Designing a minibinder for the UPF0225 protein NCTC5908_00995

The starting design is a 63-residue, three-helix minibinder that rests a glycine-rich loop and parts of its helices against its target, the UPF0225 protein NCTC5908_00995 from Pseudomonadota.

Starting design: MTRLERAFEEMLEMLKQGLGGMGAHYFILRELKKKYNLTSEERRELYRMMKEAIEEMRRRYRQ

Target: MTALLDSNCPCQSQQTYQDCCGRFHASEQLPQTAEQLMRSRYAAYVLKNVPYIVETTVPRQQALLNVQAIQTWAENTQWLGLQILKTETLSKLQSAVEFNAVFQGEEGEQSHHERSIFVKIDGRWYFVDPTVPLPTMKQPCVCGSGKKFKHCCGGFL

Backbone model:
Amino acid sequence: MTALLDSNCPCQSQQTYQDCCGRFHASEQLPQTAEQLMRSRYAAYVLKNVPYIVETTVPRQQALLNVQAIQTWAENTQWLGLQILKTETLSKLQSAVEFNAVFQGEEGEQSHHERSIFVKIDGRWYFVDPTVPLPTMKQPCVCGSGKKFKHCCGGFL
Amino acid sequence: MTRLERAFEEMLEMLKQGLGGMGAHYFILRELKKKYNLTSEERRELYRMMKEAIEEMRRRYRQ
């Protein structure tokens, strides 16, 4: 544990784990931006910290996650790096982070490009998982705001 | 039905299973290639079919 704390953070911020994502994983602080949250989720995949991946997903989506599949994906993947491409404030409560996650694929190094949407709920950032069953555009948003999905998180997916 | 078509149908169901992002669709491809004993060519075709399915789902939410 001490050796991990002093190592470079897996998110490749060039800070130590202790000074970067480790504080979020230890629940000592909350991510202050969508980028910090996204970096900490990547680091959680590298470290196989599935509880953190689950708890940082929109609360109403957490029960819909296939936790075993997430665990298998994290455990059986050789993670090679993370490149933040763009961050974007979409609204008062939603932000996007565009990134490449790099891993060892079957045919060599694979760079996965993703634009992820994050929402701030009661002061805390969460990942909006587009792969769970989603409400219709006229139904209430998954974030719990009471707005229609079309006019809230759904409009940015 | 071909094994590729069966794999595609199962892929559509797996895409609904909250996978946490971070490239987890490659987990789906790896699992289905193994389950249906797909060739490398069939896996590449399944990948193209999956990408189109994902993009179509996103287009529906943007309209």

The loop sets Met22 among the target's Tyr42, Tyr45, Trp79 and Phe99. The second helix covers target Trp73 and His112, and the third reaches target Leu134 and Phe149. All structures, and all verdicts on whether binding rises, falls or holds, are computed rather than measured. Each variant is made from the baseline, the best design so far, and every mutation is in the binder.

Problem. Loop residue Gly18 shares a backbone hydrogen bond with target Asn66. What happens with methionine in place of Gly18?

Solution. Predicted binding is far weaker, and no reliable pose emerges. The loop may need a backbone shape that comes easily only to glycine.

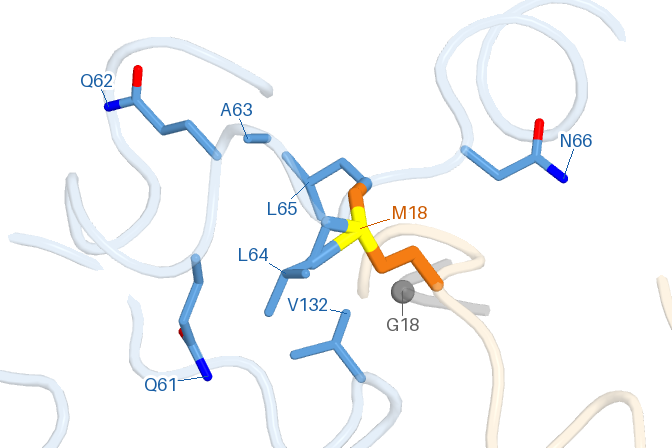
Methionine in place of Gly18 near target Leu64, Leu65 and Asn66, with the old residue gray, the new orange and the target blue. The close-ups each come from a single predicted structure, whose polar contacts are dashed; a bond that most other predictions lack is treated as absent in the text.

Problem. The backbone of Gly23, at the loop's end, hydrogen-bonds to target His112. How does valine fare in its place?

Solution. The variant is predicted to bind worse and cannot be placed with confidence. A branched side chain probably crowds the nearby target rings.

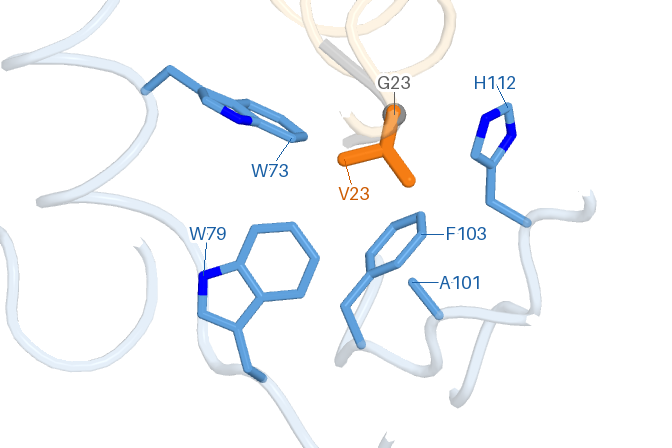
Valine in place of Gly23, near target Trp73, Phe103 and His112.

Problem. Ala24, in the second helix, leans on target Trp73, while Gly18 bonds to target Asn66. What about valine in place of Ala24 with methionine in place of Gly18?

Solution. The pair is predicted to destabilize the complex greatly, leaving its arrangement uncertain. Met18 alone does likewise, so we learn little about valine.

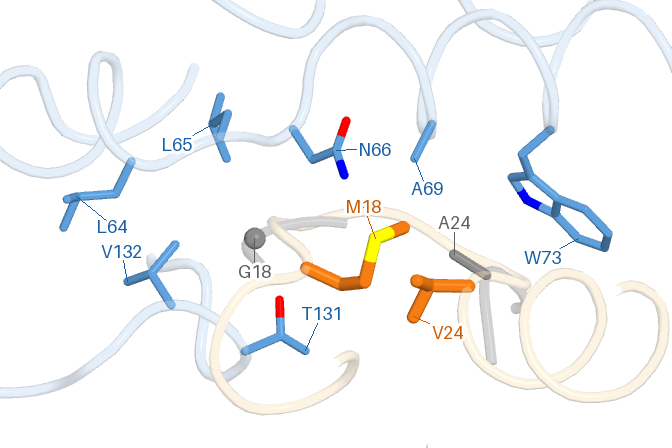
Methionine and valine in place of Gly18 and Ala24, overlaid on the baseline pose near target Asn66 and Trp73.

Problem. Tyr61, in the third helix, lies against target Leu134, Met137 and Phe149. What if methionine replaces it, and valine replaces Gly18 beside target Asn66?

Solution. Predicted binding is much weaker, with no dependable pose. Losing Gly18 is again a suspect, though losing the aromatic ring may contribute.

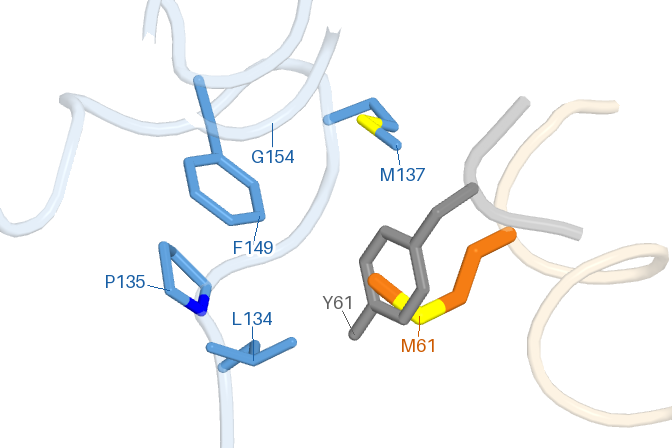
Methionine in place of Tyr61, near target Leu134, Met137 and Phe149.

Problem. Glycine in place of Ala24 removes the methyl group resting on target Trp73. What should we expect?

Solution. This variant is predicted to bind far better and becomes the baseline. Gly24 only grazes Trp73, and nearby contacts shift. Binder Leu15 takes over from Leu19 in bonding to target Thr131, Lys16 meets target Pro133, and Leu19 meets target Ala69, while Gly18 and Gly20 lose bonds to target Asn66 and Arg41. Removing the methyl plausibly lets the whole loop settle more comfortably.

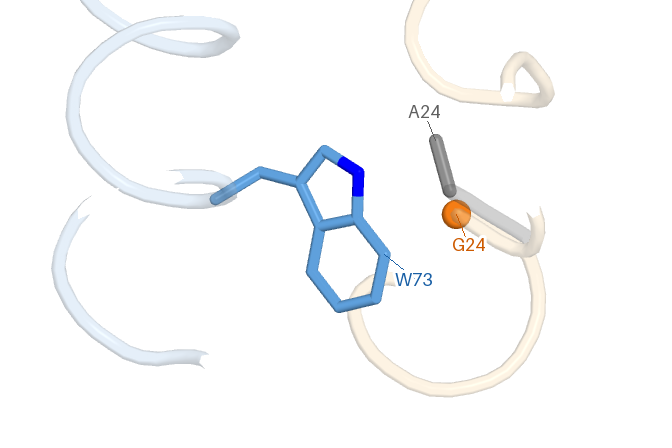
Glycine in place of Ala24, beside target Trp73.

Problem. Met57, in the third helix, touches target Thr131. What does tyrosine do in its place?

Solution. Predicted binding is weaker. Tyr57 hydrogen-bonds to the backbone of target Leu134, but binder Leu15 and Lys16 lose their contacts as the first helix and loop rearrange their bonds. That shift may outweigh the gain.

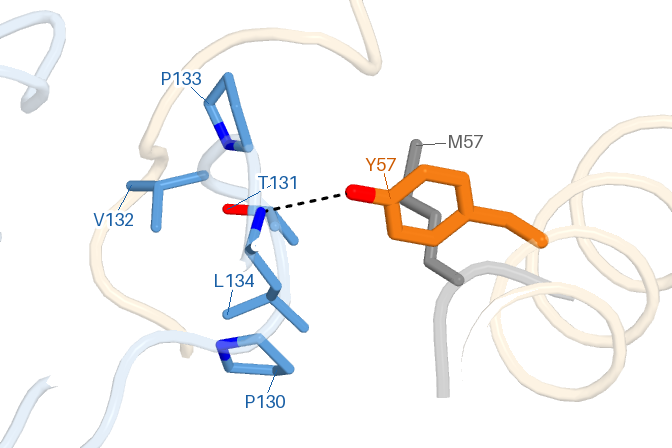
Tyrosine in place of Met57, near target Thr131, Pro133 and Leu134.

Problem. Gly23 now brushes target Trp73, Phe103 and His112, and third-helix Arg58 rests on target Pro130 and Leu157. How about tyrosine in place of Gly23 and glutamine in place of Arg58?

Solution. The variant is predicted to bind far worse, without a trustworthy pose. As with valine, crowding at position 23 seems likely, although Gln58 could share the blame.

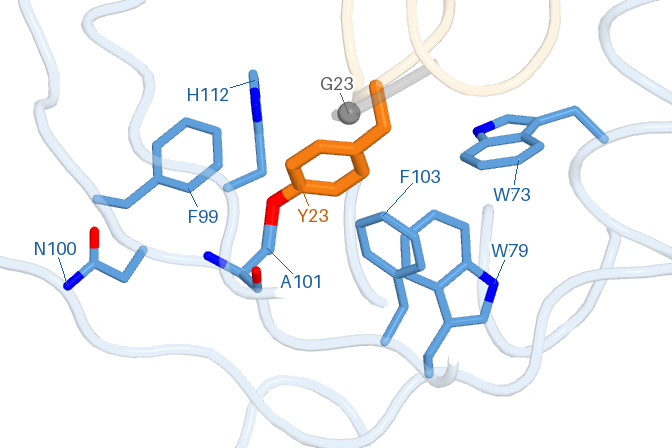
Tyrosine in place of Gly23, among target Trp73, Trp79, Phe103 and His112.

Problem. The backbone of loop residue Gly21 bonds to target Trp73, and third-helix Ile54 touches target Thr131. What follows from glutamine in place of Gly21 and proline in place of Ile54?

Solution. Together they are predicted to destabilize the complex severely. Gln21 contacts target Met38 and Phe127 and hydrogen-bonds to target Arg41 and Ser116, but binder Pro54 and Met57 both lose hold of Thr131. Proline probably distorts the helix, masking whatever glutamine does.

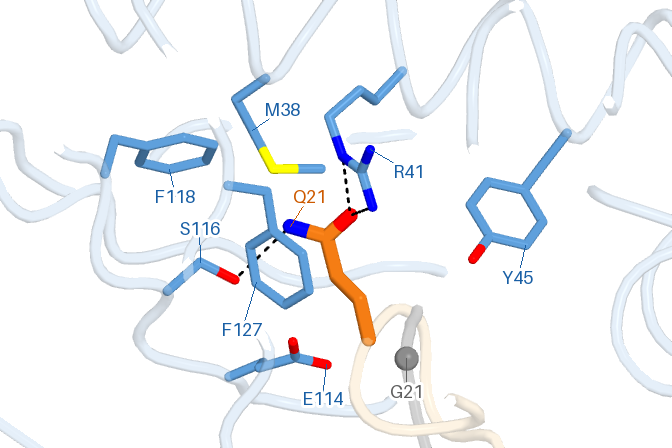
Glutamine in place of Gly21, near target Met38, Arg41, Ser116 and Phe127.

Problem. Tyr61 now touches target Leu134, Phe149, Gly154 and Leu157. What happens with phenylalanine, which lacks only the hydroxyl, in its place?

Solution. Predicted binding is weaker. The ring keeps Leu134 and Phe149 and adds target Met137, but loses Gly154 and Leu157, suggesting that the hydroxyl provides useful reach.

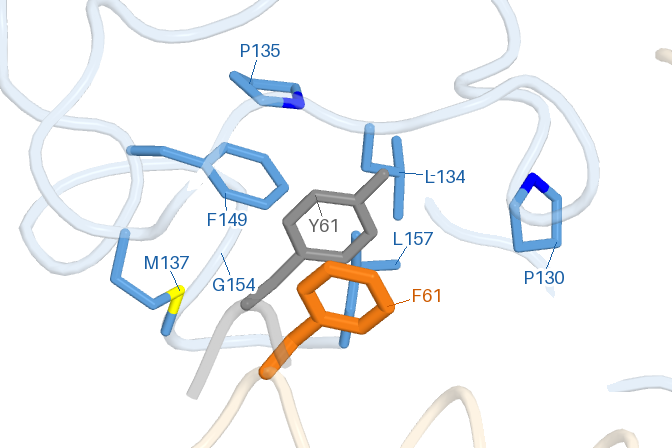
Phenylalanine in place of Tyr61, near target Leu134, Phe149, Gly154 and Leu157.

Problem. First-helix Lys16 lies on target Pro133, and loop residue Leu19 on target Ala69 and Ile70. What about arginine in place of Lys16 and proline in place of Leu19?

Solution. The variant is predicted to bind much worse, and its placement is uncertain. Proline may force the loop out of shape while removing leucine's nonpolar contacts.

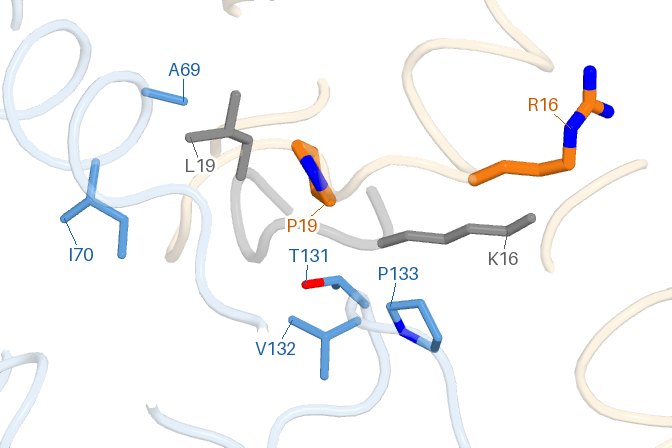
Proline and arginine in place of Leu19 and Lys16, near target Ala69, Ile70 and Pro133.

Problem. Take arginine in place of Lys16, on target Pro133, with threonine in place of Gly21, whose backbone bonds to target Trp73. Which way does this go?

Solution. Predicted binding is stronger, and both mutations join the baseline. Arg16 stays on Pro133, while Thr21 hydrogen-bonds to target Glu114 and touches target Phe127. The backbone of binder Met22 also bonds to Glu114, and Leu19 reaches Trp73. Threonine's hydroxyl and methyl seem suited to this partly polar, partly aromatic spot, though neither mutation is tested alone.

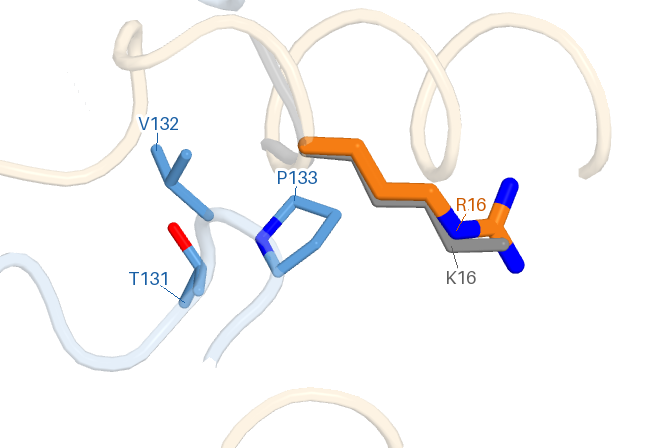
Arginine in place of Lys16, near target Thr131, Val132 and Pro133.

Problem. Met22 nestles among target Met38, Tyr42, Tyr45, Trp73, Trp79 and Phe99, while Tyr61 spans target Leu134, Met137, Phe149, Gly154 and Leu157. What of tyrosine in place of Met22 and phenylalanine in place of Tyr61?

Solution. The pair is predicted to destabilize the complex. Tyr22 loses Trp79, and Phe61 again loses Gly154 and Leu157. Since Phe61 was unfavorable alone, the cost of Tyr22, if any, is unclear.

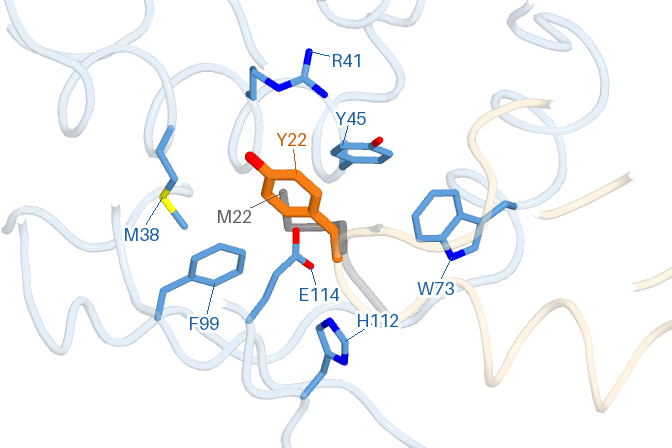
Tyrosine in place of Met22, among target Met38, Tyr45, Trp73 and Phe99.

Problem. Arg16 lies on target Pro133, and loop residue Gly20 just skims target Thr131. What happens with leucine in place of each?

Solution. Predicted binding is far weaker. The leucines touch those same partners, but binder Leu15 and Ile54 lose Thr131, and Leu19 loses target Trp73. Bulk at position 20 may displace its neighbors.

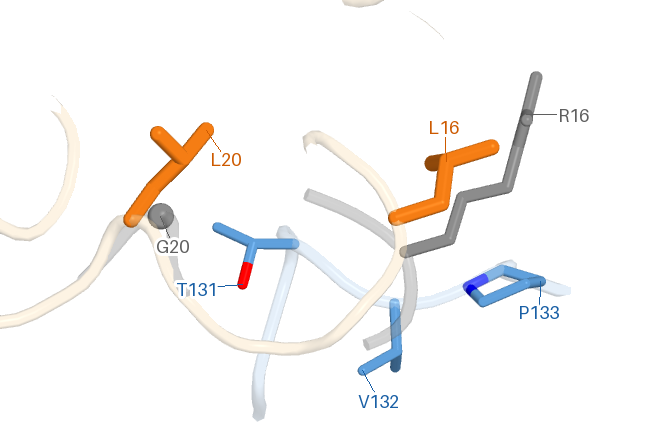
Leucines in place of Arg16 and Gly20, near target Thr131 and Pro133.

Problem. Second-helix His25 rests on target His112, while third-helix Tyr47 has no lasting target contact. How do glutamine in place of His25 and lysine in place of Tyr47 fare?

Solution. They are predicted to stabilize the complex, and both enter the baseline. Gln25 scarcely meets His112, Lys47 finds no steady partner, and binder Gly23 loses a backbone bond to His112. The contacts do not explain the gain.

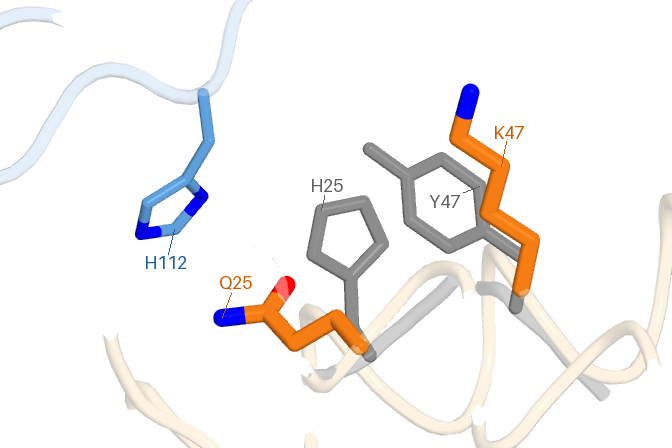
Glutamine and lysine in place of His25 and Tyr47, with target His112.

Problem. In the first helix, Leu15 bonds through its backbone to target Thr131, and Arg16 touches target Pro133. What about phenylalanine in place of Leu15 and alanine in place of Arg16?

Solution. The variant is predicted to bind worse. Both contacts survive, and Phe15 also leans on Thr131. However, Thr21 loses its hydrogen bond to target Glu114, and Leu19 and Met22 lose target Ile70 and Tyr42, so the cost may lie in a shifted loop.

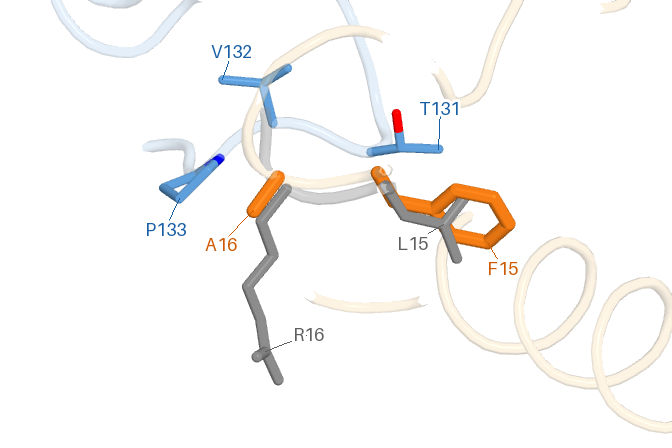
Alanine and phenylalanine in place of Arg16 and Leu15, near target Thr131 and Pro133.

Problem. The binder's C-terminal Gln63 lightly brushes target Met137 and Lys150. What does serine do in its place?

Solution. Predicted binding is essentially unchanged, and the baseline keeps Gln63. Serine makes the same faint contacts, as fits a peripheral position, although Tyr61 loses a hydrogen bond to the backbone of target Leu134.

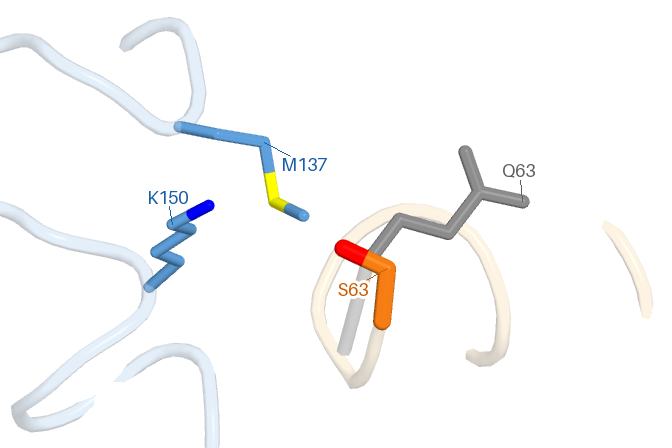
Serine in place of Gln63, near target Met137 and Lys150.

The best design carries Arg16, Thr21, Gly24, Gln25 and Lys47. It is predicted to bind far better than the start, with a confidently modelled interface.

Final design: MTRLERAFEEMLEMLRQGLGTMGGQYFILRELKKKYNLTSEERRELKRMMKEAIEEMRRRYRQ

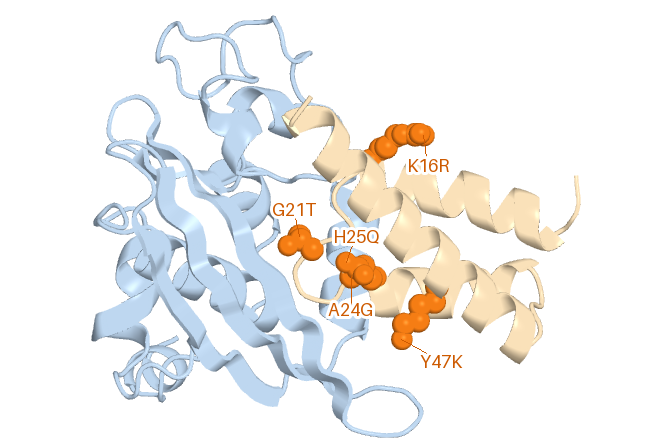
The final complex, with the target pale blue, the binder pale orange and the side chains that differ from the start as orange spheres.

What, then, does this target want? The predictions favor a closely fitted binder loop, with nonpolar Met22 in the aromatic pocket, Leu19 against target Ala69, Ile70 and Trp73, and a small hydrogen-bonding side chain, Thr21, beside target Glu114. In the second helix they favor glycine at 24, with aromatic Tyr26 and Phe27 covering target Phe103 and Trp73. In the third, nonpolar Ile54 and Met57 rest on target Thr131, and position 61 prefers tyrosine to phenylalanine.

The predictions argue against adding side chains at binder Gly18 and Gly23, and against tyrosine at 57. Less certainly, since these mutations came paired with others, they also discourage bulk at Gly20 and proline at 19 or 54.